# Designing a minibinder for a *Thermoanaerobacter* protein

The target is the nucleotide modification associated domain-containing protein from *Thermoanaerobacter thermohydrosulfuricus*.

Target sequence: MNEMQISKQEEFGKTRIVEITDKHLYEEIVKELYDIYKRKNHDYGDSFSIVYKKFGLQSAVIRLWDKLLRLETLLNAEAQVDESIEDTLKDIANYAILTLMELKKSNKSYLQL

Starting binder: DPIDIERLIRNPETPDERRRLIAIARRPPHPDLIASNRLLAQAAESGDSKMAALALAIIRENQ

Folding the sequences together gives this model.
């Protein structure tokens, strides 16, 4: 994909090629996040929501903090860790999405204020 | 769920229950659970059973 690369339309719509590439990357990442969400929901049930309902927003903050500290650990590693960094960032993104879902669910009856 | 986490933290009833809480709080943190383990230690020190239960819930989920 990144190949669209180079030679093709690089002289014609350089700005457009960058915009198309960025859009495809964004959409691809969003699709990966949704696939992870579906798999984890199938395997583990709705444990994020259960913990969030009991402990509130702080549960999400702690989970995000765990992932940020994991990412910091990976920055200090010498070996090739690209897959671990991407996995950690996807977990961070999905925790943020799951938190937004909980906020919207708890405020749904008040959206009409 | 063999042990009520909130009860264990708030009022451990036996020496075994106290030993388990101390052992959990003393474990070297898994790299993925540094913040959760810090929360557990802080909650144990301050007697905050709700936060300890939160930390344990996240820690157990990842074991």
């Amino acid at each position: 994909m990144n190949e669209m690369q180079i030679s093709k339309q690089e002289e014609f719509g350089k700005t457009r090629i960058v915009e198309i590439t960025d859009k495809h990357l964004y959409e691809e990442i969003v699709k990966e996040l949704y696939d992870i969400y579906k798999r984890k929901n199938h395997d583990y049930g709705d444990s994020f929501s259960i913990v969030y309902k009991k402990f509130g927003l702080q549960s999400a903050v702690i989970r995000l903090w765990d992932k940020l500290l994991r990412l910091e650990t990976l920055l200090n590693a010498e070996a090739q860790v690209d897959e671990s960094i991407e996995d950690t960032l996807k977990d961070i993104a999905n925790y943020a999405i799951l938190t937004l879902m909980e906020l919207k669910k708890s405020n749904k009856s008040y959206l009409q204020l | 769920d063999p042990i009520d986490i909130e009860r264990l933290i708030r009022n451990p009833e036996t020496p075994d229950e106290r030993r388990r809480l101390i052992a959990i709080a003393r474990r070297p943190p898994h790299p993925d659970l540094i913040a959760s383990n810090r929360l557990l230690a802080q909650a144990a020190e301050s007697g905050d059973s709700k936060m300890a239960a939160l930390a344990l819930a996240i820690i157990r989920e990842n074991q």

All structures and binding effects here are computed predictions, not experimental measurements.

## p.Leu54Val

Q: Does p.Leu54Val in the binder hurt or help predicted binding?

A: It helps, and this variant becomes the working design. In binder helix 4, Val54 keeps leucine's contacts with target Phe55 and Ser59 but trades target Gln58 for Ile62. Elsewhere, binder Ile9 meets target Phe55, and binder Glu6 and Asp32 gain salt bridges to target Lys54 and Lys67, respectively. Valine may let the whole binder settle more snugly.

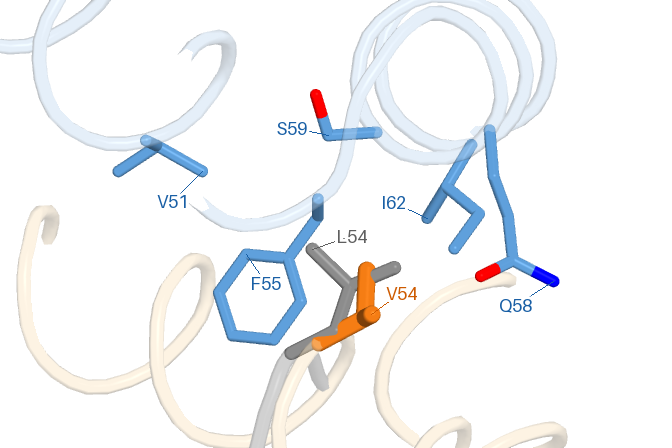
The p.Leu54Val swap, old side chain gray and new orange, with target Val51, Phe55, Gln58, Ser59 and Ile62 in blue. The close-ups each come from a single predicted structure, whose polar contacts are dashed; a bond that most other predictions lack is treated as absent in the text.

## p.Met51Asn

Q: With p.Met51Asn, would predicted binding get stronger?

A: No, it would weaken, so methionine stays. Met51 in binder helix 4 rests against target Gln58. The variant cannot be placed reliably, but shorter, polar asparagine may lose that packing.

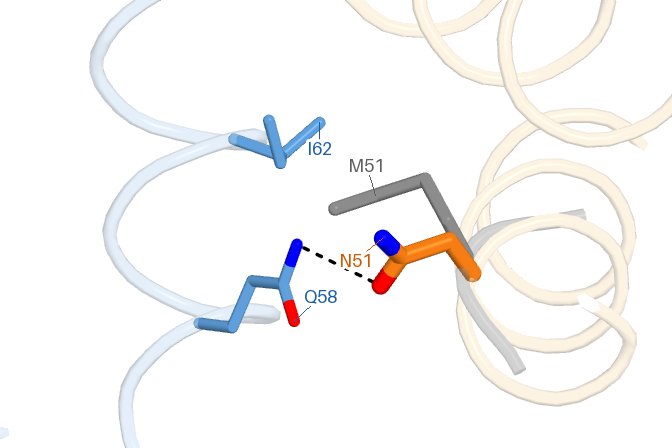
The p.Met51Asn swap beside target Gln58 and Ile62.

## p.Ile34Ser, p.Ile58Val and p.Glu61Ile

Q: Do these swaps compromise modelled binding relative to the working design?

A: Yes, severely, and they are dropped. Binder Ile34 (helix 3) contacts target Leu69, while binder Ile58 (helix 4) contacts target Ile62 and Arg63. Binder Glu61 hydrogen-bonds to target Ser47 and pairs with target Arg63. No dependable pose emerges, though lost bulk and charge could both matter.

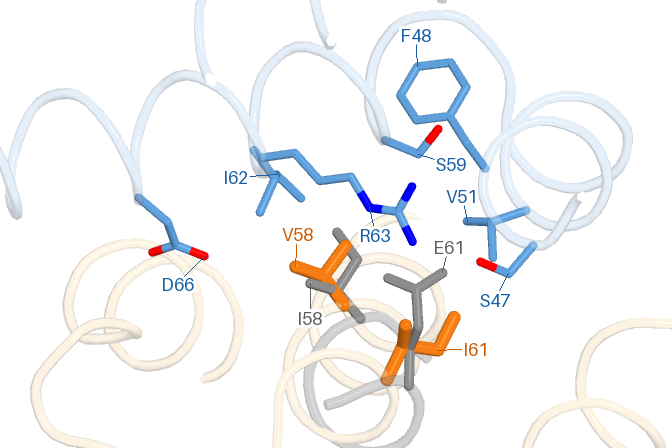
The p.Ile58Val and p.Glu61Ile swaps near target Ser47, Ile62 and Arg63.

## p.Leu33Met and p.Ala53Thr

Q: Is this pair expected to hurt or help binding?

A: It hurts the prediction greatly and is discarded. The binder's loop residue Leu33 grazes target Asp66, and its helix 4 Ala53 lies against target Phe55. Branched threonine might crowd that ring, but the variant's placement is uncertain.

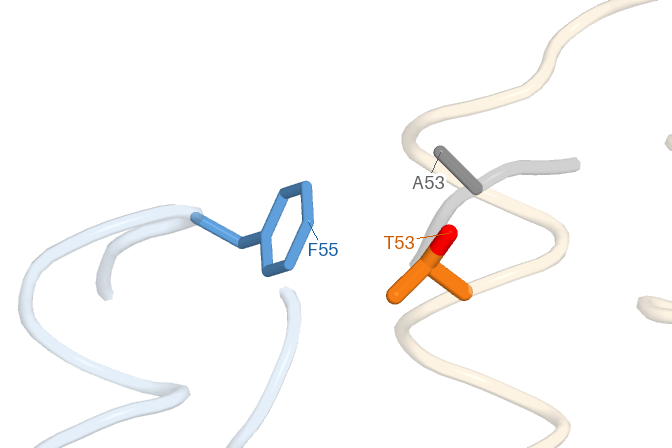
The p.Ala53Thr swap beside target Phe55.

## p.Ile34Leu, p.Met51Lys and p.Val54Ala

Q: Would these swaps strengthen computed binding?

A: No, it would weaken sharply, so none stays. The original side chains cover target Leu69, Gln58 and the Phe55–Ser59–Ile62 patch, respectively. Alanine could leave a gap and lysine could bury a charge, though there is no trustworthy pose to check.

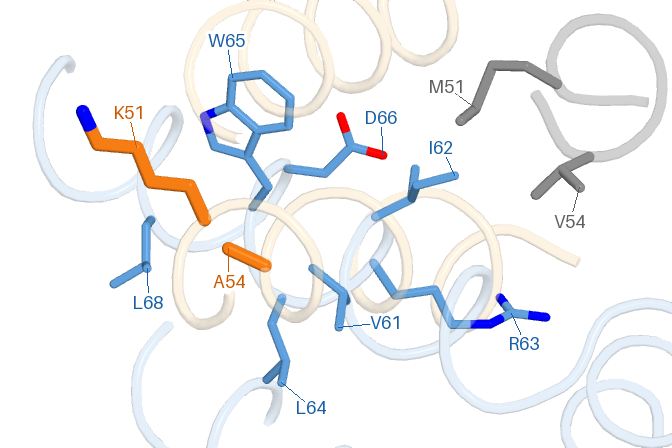
The p.Val54Ala and p.Met51Lys swaps overlaid on the earlier pose, with target Ile62, Trp65 and Asp66.

## p.Ser36His

Q: Does p.Ser36His compromise predicted binding?

A: Yes, badly, and serine remains. In binder helix 3, Ser36 hydrogen-bonds to target Asp66 through both backbone and side chain. The variant finds no clear placement, perhaps because a histidine ring cannot fit where the small hydroxyl does.

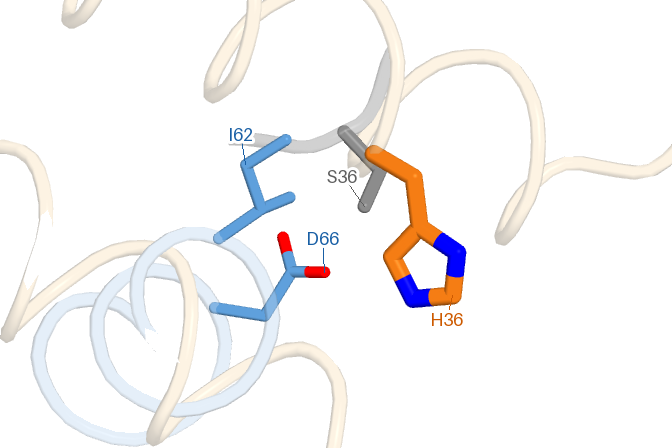
The p.Ser36His swap overlaid on the earlier pose, with target Ile62 and Asp66.

## p.Ala57Val

Q: Does p.Ala57Val hurt or help modelled binding?

A: It hurts and is left out. Ala57 in binder helix 4 only brushes target Phe55. Room for valine may be limited, but the new contacts are unresolved.

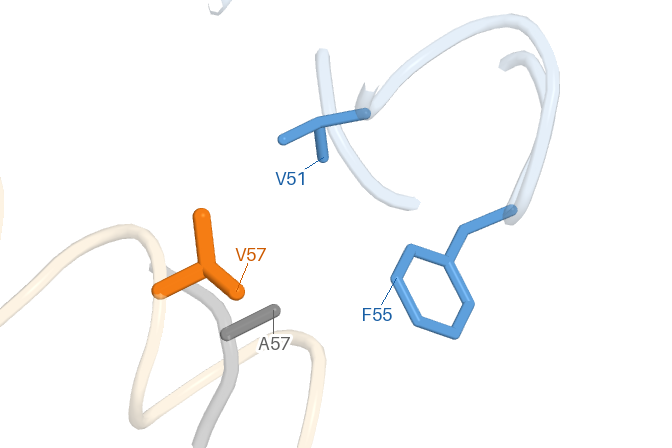
The p.Ala57Val swap near target Val51 and Phe55.

## p.Ala35Phe and p.Lys50Arg

Q: If the binder carried this pair, would predicted binding get stronger?

A: Yes, and both swaps join the working design. In binder helix 3, Phe35 retains alanine's contacts with target Trp65 and Asp66 and extends to hydrophobic target Ile62 and Leu69. In binder helix 4, Lys50 only skims target Phe55, whereas arginine hydrogen-bonds to the backbone of target Lys54. Either change, or both, could explain the gain.

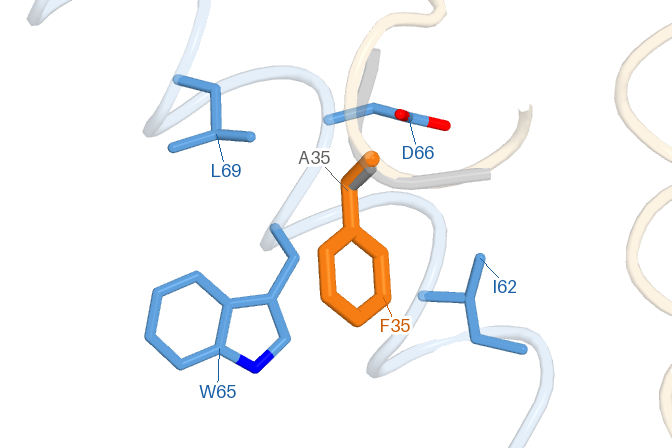
The p.Ala35Phe swap among target Ile62, Trp65, Asp66 and Leu69.

## p.Glu6Asp and p.Leu33Asn

Q: Does this pair compromise computed binding?

A: Yes, heavily, so the working design stands. Glu6 in binder helix 1 forms a salt bridge with target Lys54, and binder Leu33 lightly touches target Asp66. Aspartate shortens the acidic side chain and asparagine makes the loop more polar, but without a reliable pose the cause is unclear.

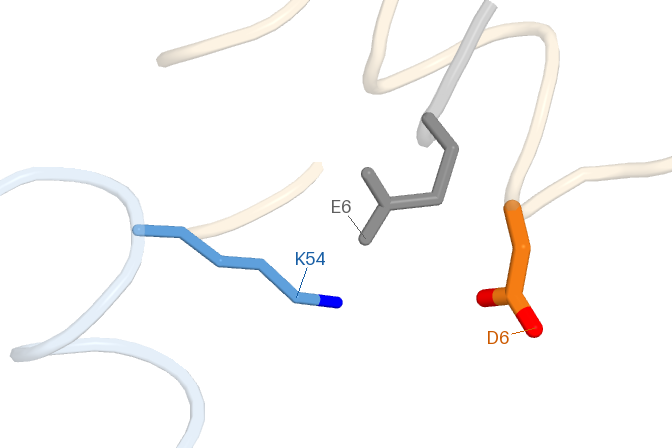
The p.Glu6Asp swap overlaid on the earlier pose, with target Lys54.

## p.Arg38Ile, p.Ala53Phe and p.Val54Glu

Q: Do these swaps hurt or help predicted binding?

A: They hurt greatly and are dropped. Binder Arg38 (helix 3) scarcely reaches target Leu69, while binder Ala53 and Val54 lean on target Phe55. The variant has no settled pose; a bulky ring and an acid may suit this nonpolar patch poorly.

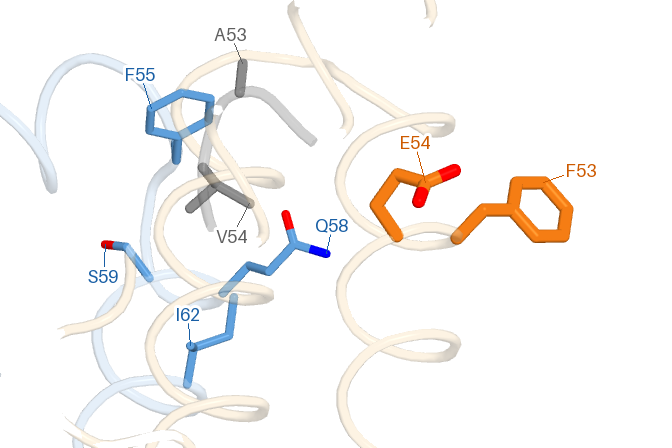
The p.Val54Glu and p.Ala53Phe swaps overlaid on the earlier pose, with target Phe55, Gln58, Ser59 and Ile62.

## p.Leu33Asn and p.Arg60Glu

Q: Would this pair strengthen modelled binding?

A: No, it would weaken drastically, and the variant is set aside. Binder Leu33 hardly meets target Asp66, and binder Arg60 (helix 4) has no lasting target contact. The new pose is uncertain, and the old contacts do not explain the loss.

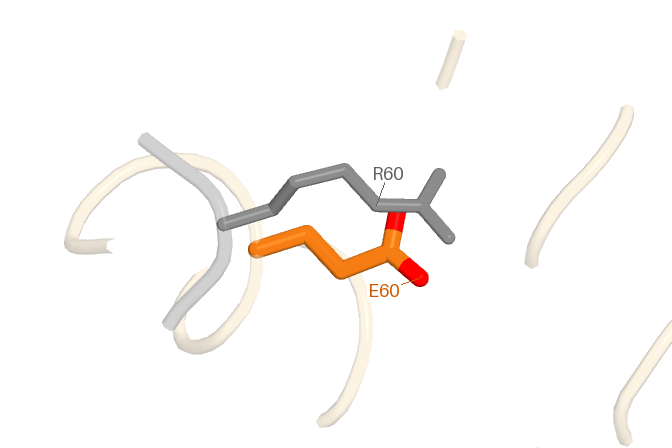
The p.Arg60Glu swap overlaid on the earlier pose, with no target residue close enough to draw.

## p.Ile5Tyr, p.Ile34Phe and p.Glu61Tyr

Q: Do these swaps compromise predicted binding?

A: Yes, severely, and none is kept. Binder Tyr5 (helix 1) loses isoleucine's faint touch on target Phe55. Binder Phe34 still meets target Leu69 and adds a backbone hydrogen bond to target Asp66. Binder Tyr61 contacts target Ser47 and Val51 but gives up the salt bridge to target Arg63.

Despite new packing elsewhere, binder Glu6 and Arg50 release target Lys54, and binder Met51 leaves target Gln58. The lost charge pairs may outweigh the additions.

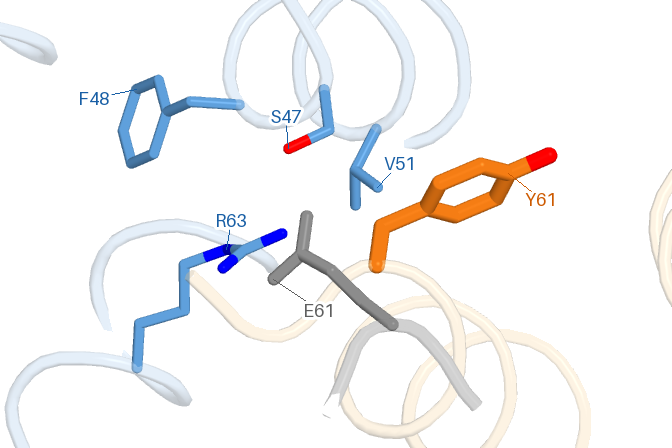
The p.Glu61Tyr swap near target Ser47, Phe48, Val51 and Arg63.

## p.Ile34Leu and p.Ala44Ile

Q: Does this helix 3 pair hurt or help computed binding?

A: It hurts greatly and is discarded. Binder position 34 still contacts target Leu69, and position 44 has no steady target partner either way. However, binder Ile9 loses target Lys54 and Phe55, and binder Arg50 loses its hydrogen bond, suggesting an indirect shift of the helices.

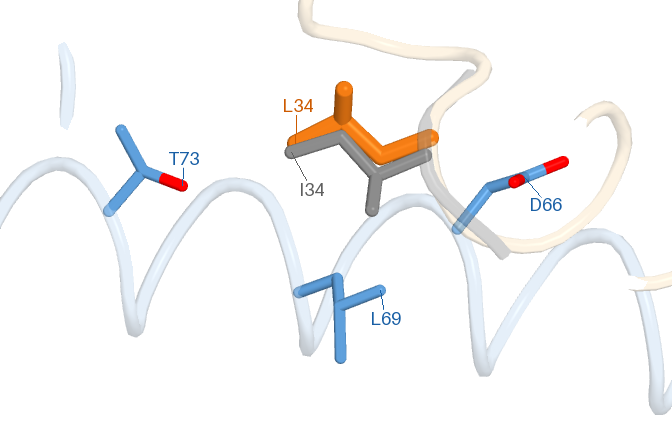
The p.Ile34Leu swap near target Asp66, Leu69 and Thr73.

## p.Ile34Leu and p.Asn37Tyr

Q: Would this pair strengthen predicted binding?

A: No, it would stay about the same, and the working design is unchanged. Binder Leu34 preserves the contact with target Leu69, while position 37 in binder helix 3 makes no steady contact before or after. This points to p.Ala44Ile in the previous loss, unless tyrosine is compensating here.

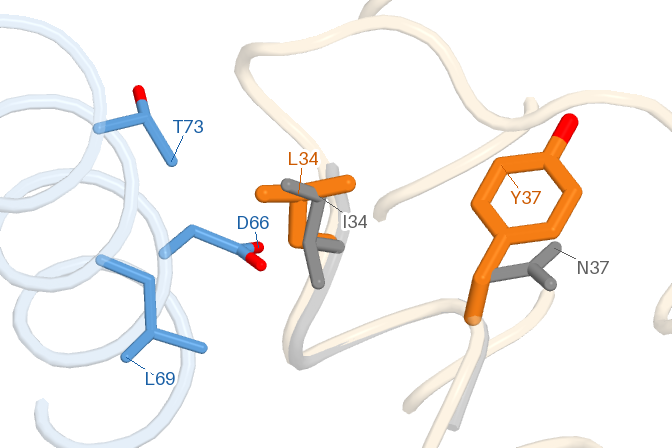
The p.Ile34Leu and p.Asn37Tyr swaps with target Asp66, Leu69 and Thr73.

## p.Glu6Asp, p.Glu13Leu and p.Leu33Asn

Q: Do these swaps compromise modelled binding?

A: No, they improve it greatly, and all enter the working design. Binder Asp6 keeps the salt bridge to target Lys54, and binder Asn33 grazes target Asp66 as leucine does. Binder loop position 13 has no steady target contact in either form.

The other two swaps fare badly by themselves on the same working design, so p.Glu13Leu makes the difference in this combination. The contacts do not explain why; an effect on the binder's own fold or charge is possible.

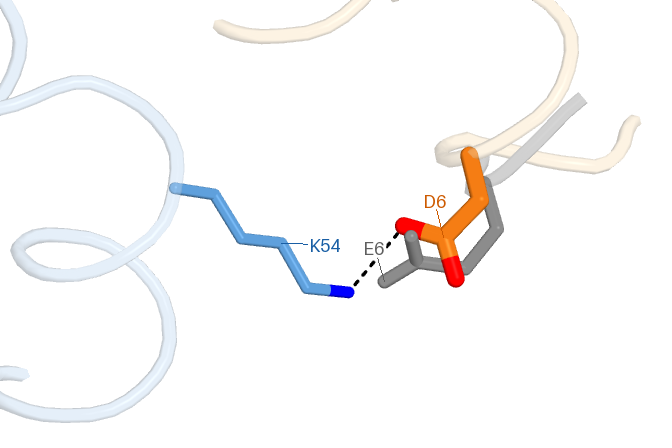
The p.Glu6Asp swap beside target Lys54.

## p.Val54Met

Q: Does p.Val54Met hurt or help predicted binding?

A: Neither, so valine stays. Binder Met54 keeps target Phe55, Ser59 and Ile62 and adds target Gln58, which binder Met51 loses. The exchange may simply cancel out.

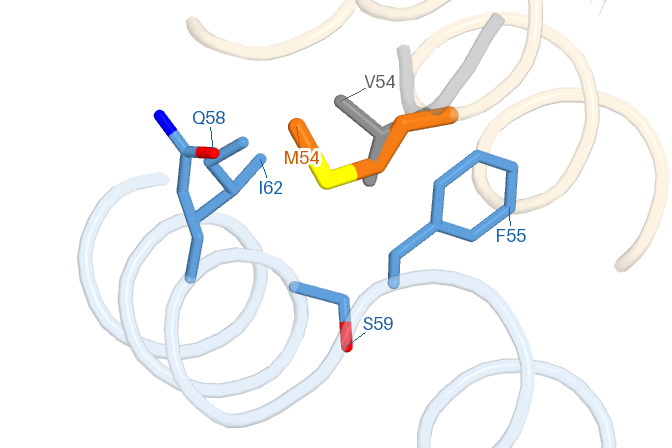
The p.Val54Met swap among target Phe55, Gln58, Ser59 and Ile62.

## p.Leu39Ile, p.Ala53Met and p.Ile58Leu

Q: Would these swaps strengthen computed binding?

A: No, it would weaken sharply, and they are dropped. Binder position 39 (helix 3) nearly loses its packing against target Ile62, binder position 58 loses target Ser59, and binder Met53 stays on target Phe55. The hydrogen bond from binder Arg50 moves from the target's Lys54 backbone to that of Phe55. Shape seems to matter even among hydrophobic side chains.

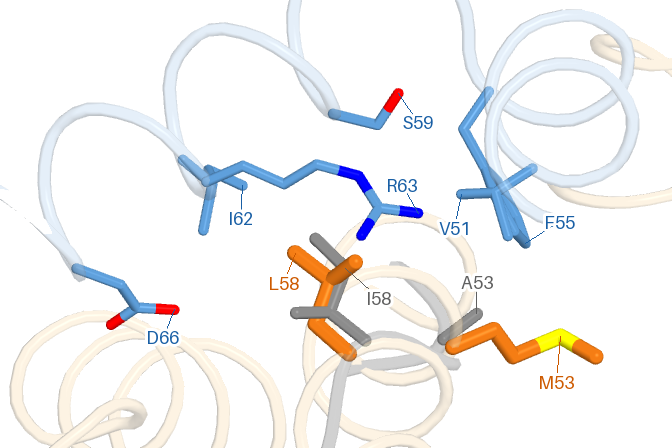
The p.Ile58Leu and p.Ala53Met swaps near target Phe55, Ser59, Ile62 and Arg63.

## p.Asp6Arg, p.Asn37Tyr and p.Val54Leu

Q: Do these swaps compromise predicted binding?

A: Yes, badly, and none is adopted. Binder Arg6 loses the salt bridge to target Lys54, and binder Tyr37 finds no steady partner. Binder Leu54 adds target Gln58 to valine's contacts. Elsewhere, binder Asn33 gains a hydrogen bond to target Asp66, while binder Ala53 loses target Phe55. Charge reversal near the lysine is a plausible cause, though it is not isolated.

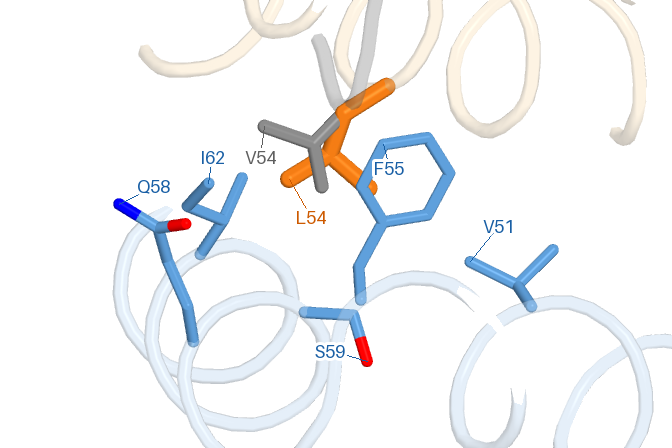
The p.Val54Leu swap near target Phe55, Gln58, Ser59 and Ile62.

## p.Pro31Tyr, p.Ile34Val and p.Ser36Asn

Q: Do these swaps hurt or help modelled binding?

A: They hurt greatly and are left out. The binder's loop residue Pro31 rests on target Arg70, its Ile34 covers target Leu69, and its Ser36 bonds to target Asp66. No convincing pose results. As with histidine, a larger residue may disturb serine's hydrogen bonds, although the other swaps could contribute.

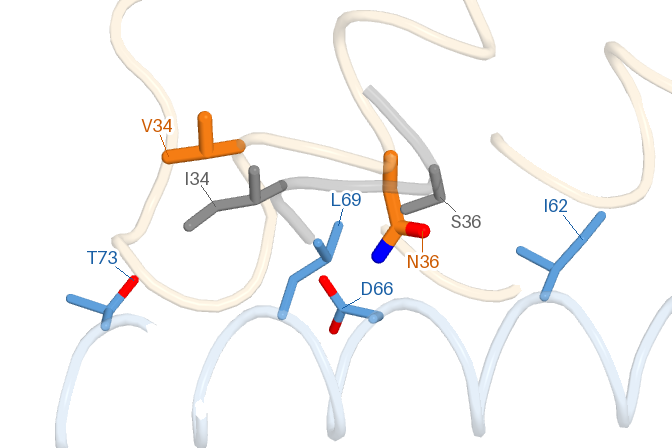
The p.Ser36Asn and p.Ile34Val swaps near target Ile62, Asp66, Leu69 and Thr73.

## What the predictions favor

The best design carries p.Glu6Asp, p.Glu13Leu, p.Leu33Asn, p.Ala35Phe, p.Lys50Arg and p.Leu54Val. It is predicted to bind far better than the starting binder, with a confidently modelled interface.

Final binder: DPIDIDRLIRNPLTPDERRRLIAIARRPPHPDNIFSNRLLAQAAESGDSRMAAVALAIIRENQ

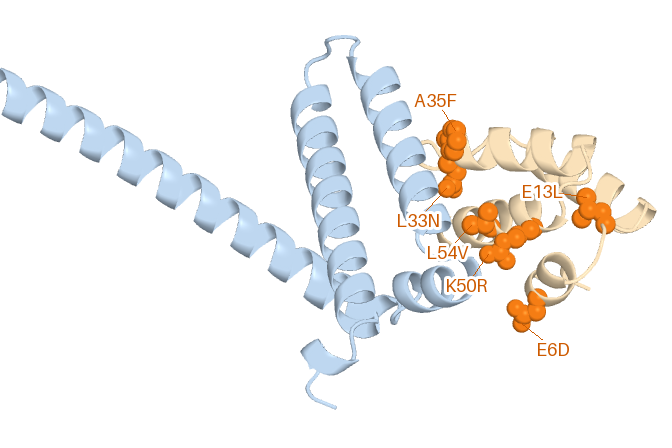
The final complex, with the target pale blue, the binder pale orange and the side chains changed from the start as orange spheres.

The predictions favor a hydrophobic center over target Phe55, Ile62, Trp65 and Leu69. The binder supplies an aromatic ring at 35, aliphatic side chains at 9, 34, 39 and 58, and valine or methionine at 54, with Met51 alongside on target Gln58.

Around that center, they favor matched polar partners: binder acids at 6 for target Lys54, at 32 for target Lys67 and Arg70, and at 61 for target Arg63. The binder's small Ser36 suits target Asp66, and its Arg50 reaches the target backbone. Binder Leu13 is favored together with Asp6 and Asn33, despite lying outside the interface.

They disfavor asparagine at binder position 51 and extra bulk at 36 or 57. Enlarging binder Ala53, removing the acids at 6 or 61, and putting alanine or glutamate at 54 also look risky, though that evidence comes only from combined swaps.